Researcher: A loop tyrosine stands out at this site, beside a greasy patch of leucines and methionine. The target is an SCP domain-containing protein from Planctomycetia: MSPCALVSLLLPCTVLSLPTPADEDTQFYLRLTEMEIVRCTNEERIRYGLSPLKVDLQLVESARDHGSWMAGRQTLQHTSAMVGENIAMGQATAAEAVRDWMNSPGHRANILNGTYTRIGVAAYVAPNGTIYWCQQFLY

The starting minibinder is: QRPLTSDDLERIVSRGYIALLERGLDPAEMDGSEEIVEAVEEAIEEELGDRDVDVGRVARVLADFLEEFFSGDAEETLDEIAERLR

Modeller: Every structure and binding effect here is computed, and none is measured. All swaps are in the binder, whose first and third helices face the stretch around the target's Tyr29, Leu32 and Met35.

Researcher: F65L and F69V change third-helix rings that rest on the target's Leu32, with Phe69 also reaching its Glu36. Is binding tightened or loosened?

Modeller: Greatly loosened, by the look of the prediction. No reliable pose emerges. The smaller side chains may leave Leu32 poorly covered.

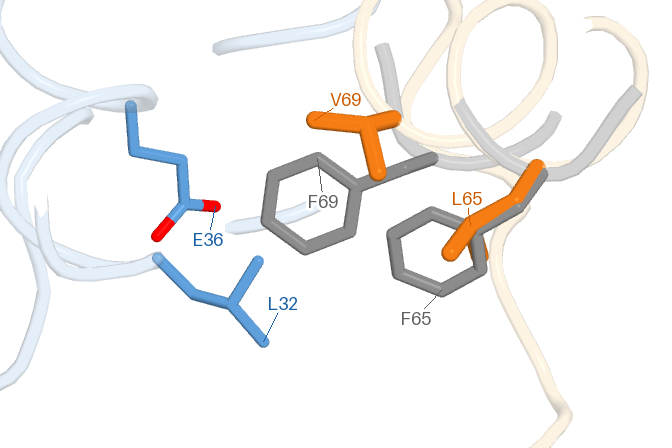
F65L and F69V overlaid on the earlier pose near Leu32 and Glu36, with old side chains gray, new ones orange and target residues blue. In every panel, a dashed line is a polar contact in that particular model; the text follows the consensus of the predictions, so the two can differ.

Researcher: Take E10R with D26Y. First-helix Glu10 lies against the target's Leu32 and hydrogen-bonds to its backbone, while loop Asp26 grazes its Arg39. What consequence follows?

Modeller: Predicted binding becomes stronger, making this the working design. Arg10 brushes the target's Leu30 and Tyr26 its Pro52. The binder shifts, bringing Val13 and Phe69 onto the target's Met35, though Phe65 and Phe70 lose contacts. That reseating may matter more than either new side chain.

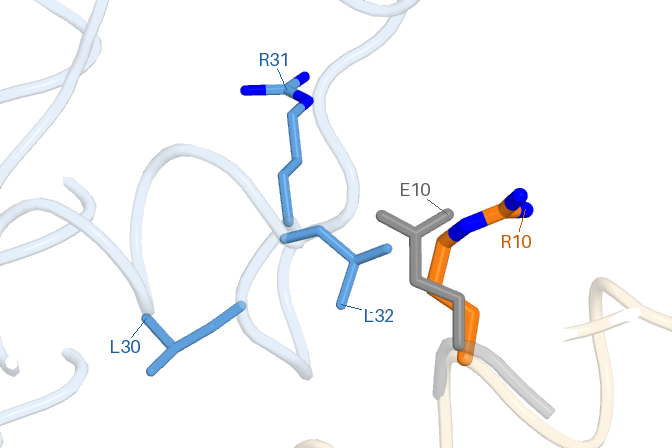
E10R with the target's Leu30, Arg31 and Leu32.

Researcher: R15E and E22M are in the first helix. Arg15 has no steady partner, and Glu22 leans on the target's Lys54. Keep or drop?

Modeller: Drop it; predicted binding suffers badly. Glu15 finds no partner, Met22 only skims the target's Lys54 and Val55, and Ile18 leaves Val55. An acid probably suits this basic neighbourhood better.

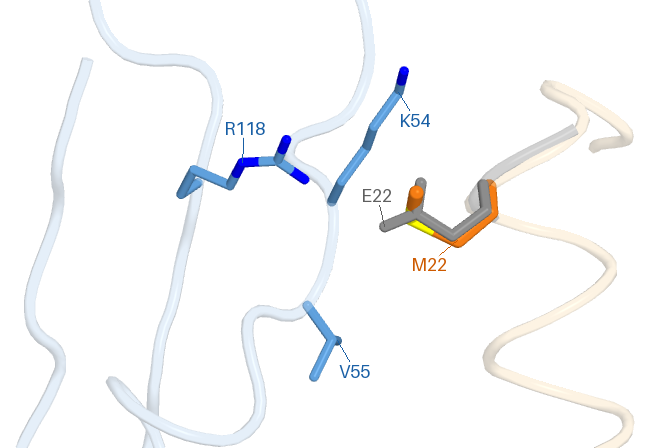
E22M with the target's Lys54, Val55 and Arg118.

Researcher: Asp7 grazes the target's Tyr29, and Arg10 its Leu30. With D7E and R10L, does the candidate hold on as well?

Modeller: Yes, and even better in the model, so both swaps join the working design. Glu7 hydrogen-bonds to the target's Tyr29, and Leu10 nestles against its Tyr29, Arg31 and Leu32. Longer reach and a greasy surface could each contribute.

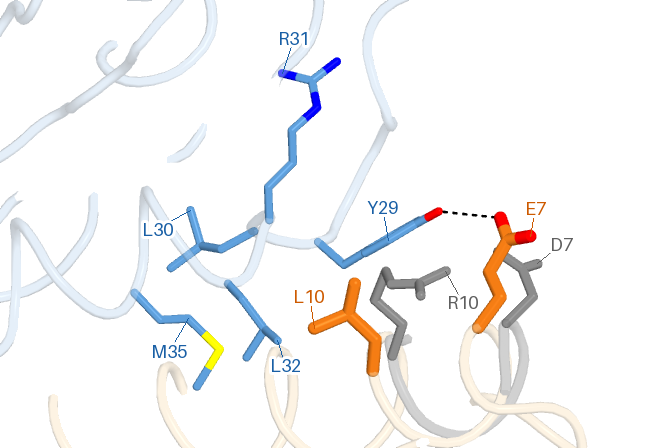
D7E and R10L with the target's Tyr29 through Leu32 and Met35.

Researcher: Ser14 sits against the target's Tyr29 and Leu30, hydrogen-bonding to the Leu30 backbone. Fourth-helix Leu85 makes no lasting contact. Do S14E and L85Y tighten or loosen binding?

Modeller: They are predicted to loosen it sharply, leaving no dependable pose. Glutamate may be too large for the serine's close approach.

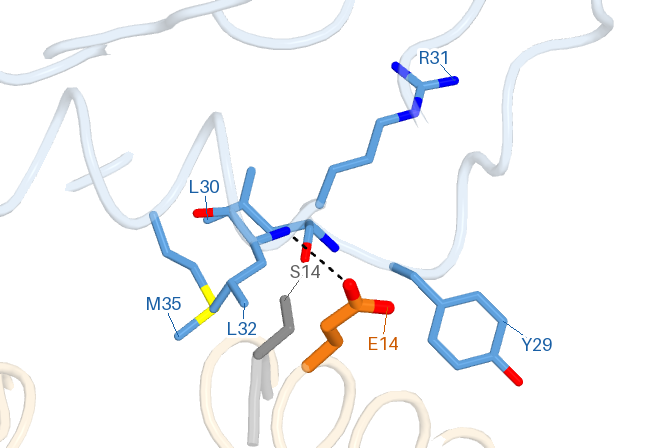
S14E with the target's Tyr29 through Leu32 and Met35.

Researcher: Third-helix Leu66 brushes the target's Met35, and loop Glu75 the target's Leu10. What do L66R and E75L do?

Modeller: Expected binding becomes much weaker, and placement is uncertain. Arginine may disturb greasy packing near Met35 or within the binder.

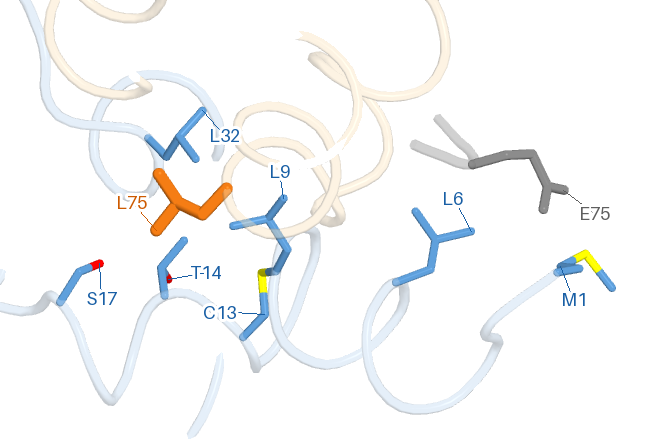
E75L overlaid on the earlier pose, with target residues including Leu6, Leu9 and Leu32.

Researcher: Consider R15K with L21F. Arg15 is unpartnered, while first-helix Leu21 lightly touches the target's Val38, Asn42 and Pro52 through Val55. Would you keep it?

Modeller: Drop it; modelled binding falls steeply. Lys15 stays unpartnered and Phe21 presses on the target's Val38, but Glu22 loses the target's Lys54. The ring may prop this end of the helix away.

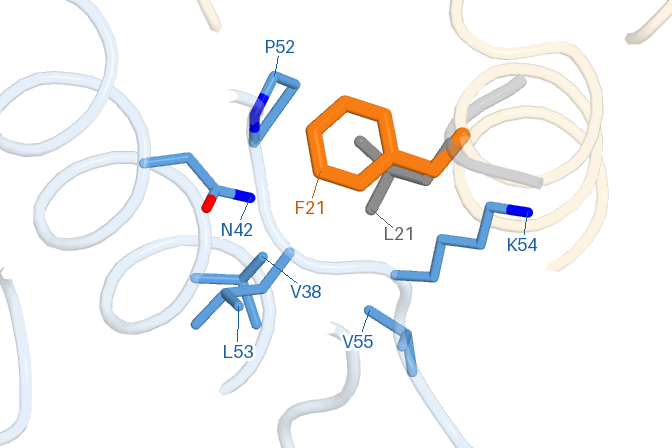
L21F with the target's Val38, Asn42 and Pro52 through Val55.

Researcher: Pair L21F at that same spot with E7K, replacing the glutamate bonded to the target's Tyr29. Does it hold on as well?

Modeller: No, far less well in the prediction. Lys7 merely grazes the target's Asp25 and Tyr29, Phe21 makes only glancing contacts, and Tyr17 loses its hydrogen bond to the target's Arg39 backbone. Both Phe21 candidates suggest crowding, though neither isolates it.

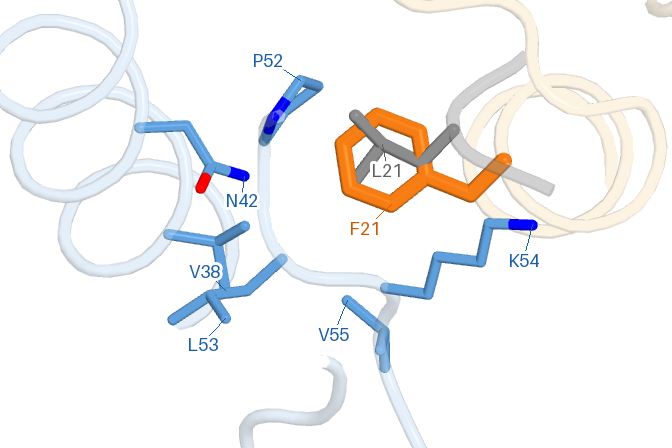
L21F with the target's Val38, Asn42, Lys54 and neighbours.

Researcher: R15M changes the unpartnered arginine. Y17T replaces a first-helix ring that covers the target's Met35 and Val38 and bonds to its Arg39 backbone. Tighter or looser?

Modeller: Much looser, the prediction suggests, with no trustworthy pose. Threonine is probably too short to span that surface.

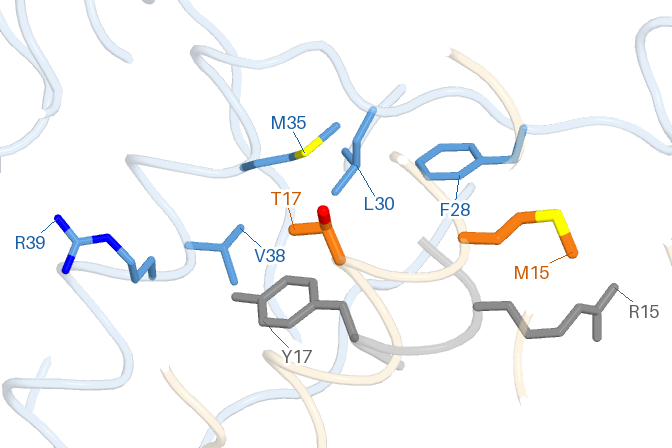
Y17T and R15M with the target's Phe28, Leu30, Met35, Val38 and Arg39.

Researcher: Glu22 meets the target's Lys54 and forms a salt bridge with its Arg118. Second-helix Glu45 has no steady contact. What follows from E22R and E45R?

Modeller: Computed binding becomes far weaker. Arg45 stays unengaged, Arg22 moves to the target's Leu57, and the shifted binder loses the Glu7 and Leu10 contacts with the target's Tyr29. As with methionine, losing the acid at position 22 is a plausible cause.

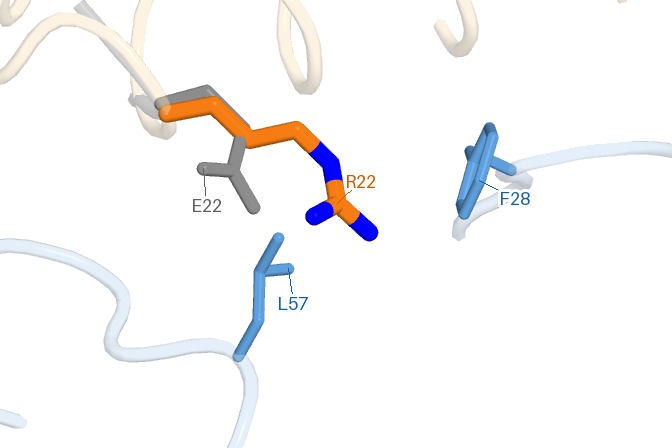
E22R with the target's Phe28 and Leu57, the old binder overlaid on the new pose.

Researcher: First-helix Ile18 rests on the target's Leu30 and Val55, and Glu75 skims the target's Leu10. Keep or drop I18M with E75F?

Modeller: Drop it; expected binding suffers greatly. Met18 adds the target's Leu57, while Phe75 finds nothing steady. The pose moves, costing Val13 its contact with the target's Met35 and Tyr17 its hydrogen bond. Those losses may outweigh the extra reach.

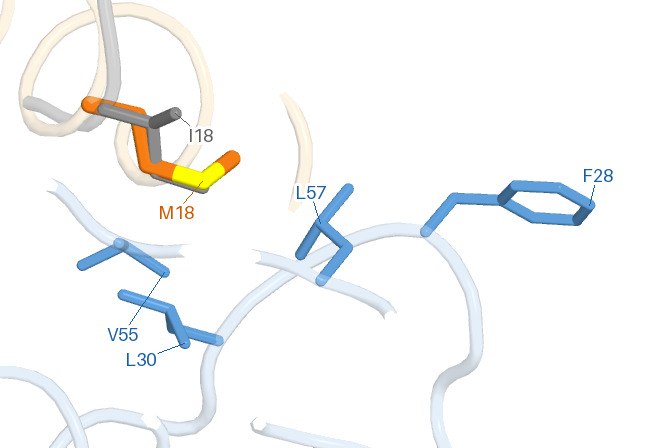
I18M with the target's Phe28, Leu30, Val55 and Leu57.

Researcher: Glu7 bonds to the target's Tyr29, and Phe65 lies against the target's Leu10 and Leu32. Does the E7F and F65I candidate hold on as well?

Modeller: No, its predicted grip is much poorer. Phe7 meets Tyr29 without the hydrogen bond, and Ile65 has no steady contact. As with the earlier leucine, position 65 may miss its ring.

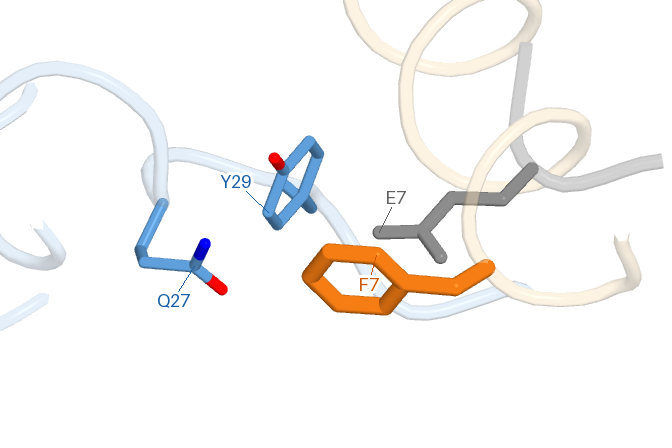
E7F with the target's Gln27 and Tyr29.

Researcher: S14F replaces the serine bonded to the target's Leu30 backbone, and T77I an unengaged loop threonine. Is binding tightened or loosened?

Modeller: Severely loosened, going by the model, which settles on no pose. A ring probably cannot fit there, and it lacks the hydroxyl.

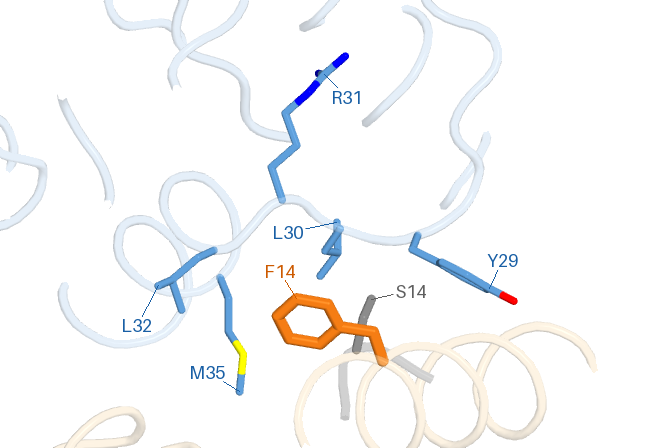
S14F with the target's Tyr29 through Leu32 and Met35.

Researcher: Leu10 lies against the target's Tyr29, Arg31 and Leu32, while Thr77 is unengaged. What is the consequence of L10V with T77M?

Modeller: Predicted binding becomes weaker. Met77 finds no partner, Val10 only brushes the target's Leu30 and Leu32, and Glu7 loses its hydrogen bond as the pose shifts. Valine seems too short to match leucine.

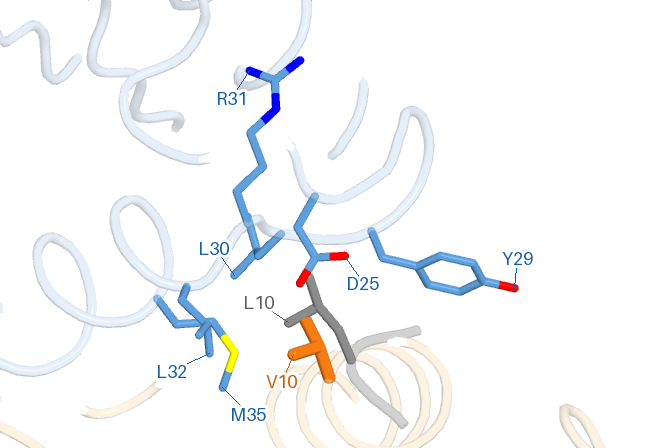
L10V with target residues including Asp25, Tyr29 and Leu32.

Researcher: Ser14 adjoins the target's Tyr29 and Leu30, and Glu75 grazes the target's Leu10. Would you keep S14E with E75N?

Modeller: Drop it; computed binding suffers heavily. The binder docks differently, with Asn75 on the target's Pro52 and Glu14 beside its Leu32 and like-charged Glu36. Again, the original seat seems to need something small.

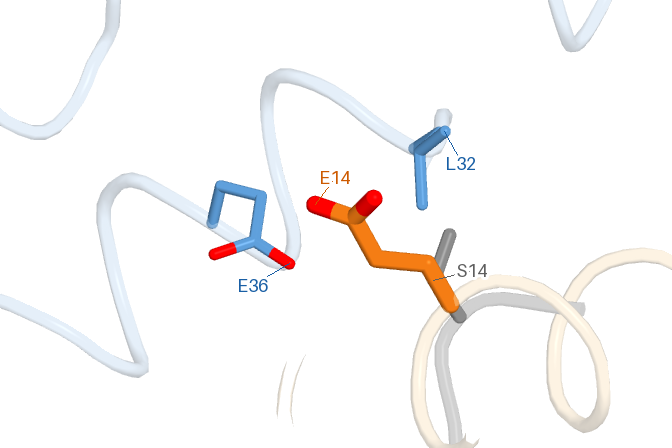
S14E with the target's Leu32 and Glu36, the old binder overlaid on the new pose.

Researcher: Leu21 skims the target's Val38, Asn42 and Pro52 through Val55, and third-helix Ser71 has no steady contact. With L21A and S71A, does the candidate hold on as well?

Modeller: Yes, and even better by prediction, so it becomes the working design. Ala21 grazes the target's Lys54 and Val55, and Ala71 its Pro3. The binder shifts, setting Tyr17 on the target's Leu30 and Val55 and Ile18 on its Leu57, although Glu7 and Leu10 leave its Tyr29. Less bulk at position 21 may let the helix settle, but Ala71 could contribute too.

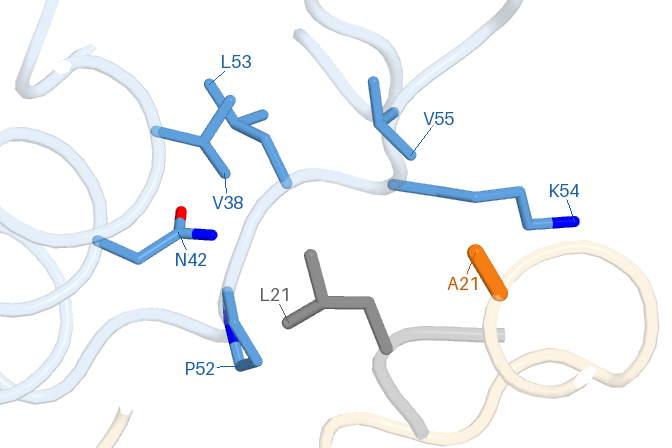
L21A with the target's Val38, Asn42 and Pro52 through Val55.

Researcher: Which design is best overall?

Modeller: That one, carrying D7E, E10L, L21A, D26Y and S71A. It has a confidently modelled interface and is predicted to bind far better than the start: QRPLTSEDLLRIVSRGYIALAERGLYPAEMDGSEEIVEAVEEAIEEELGDRDVDVGRVARVLADFLEEFFAGDAEETLDEIAERLR

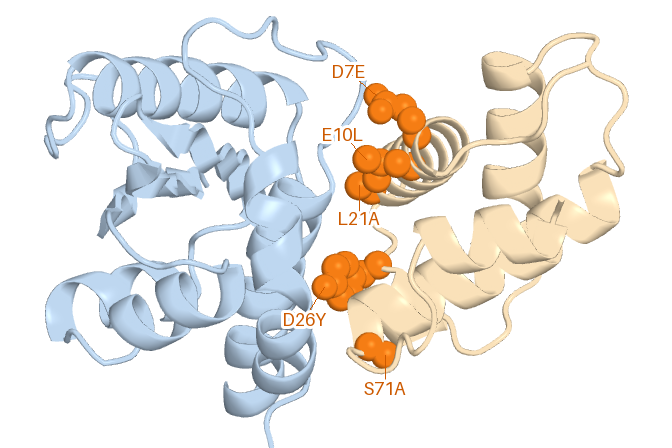
The final complex, target pale blue and binder pale orange, with side chains changed from the start as orange spheres.

Researcher: What does this target want from a binder?

Modeller: The predictions favor greasy and aromatic cover: Leu10 on the target's Leu32, Tyr17 and Ile18 around its Leu30, Tyr26 on its Asn42 and Pro52, and Phe69 and Phe70 over its Met35 and Arg39. They favor a small Ser14 bonded to the target's Leu30 backbone. Polar partners suit the target's Tyr29, with the binder's Arg15 and Glu47 finally supplying the hydrogen bonds.

They also favor alanine at binder position 21 and retaining Glu22 and Phe65. They argue against bulk at 14 or 21, smaller side chains at 10, 17, 65 or 69, and positive charge at 22 or 66. Because the swaps come in pairs, each single-position preference remains an inference.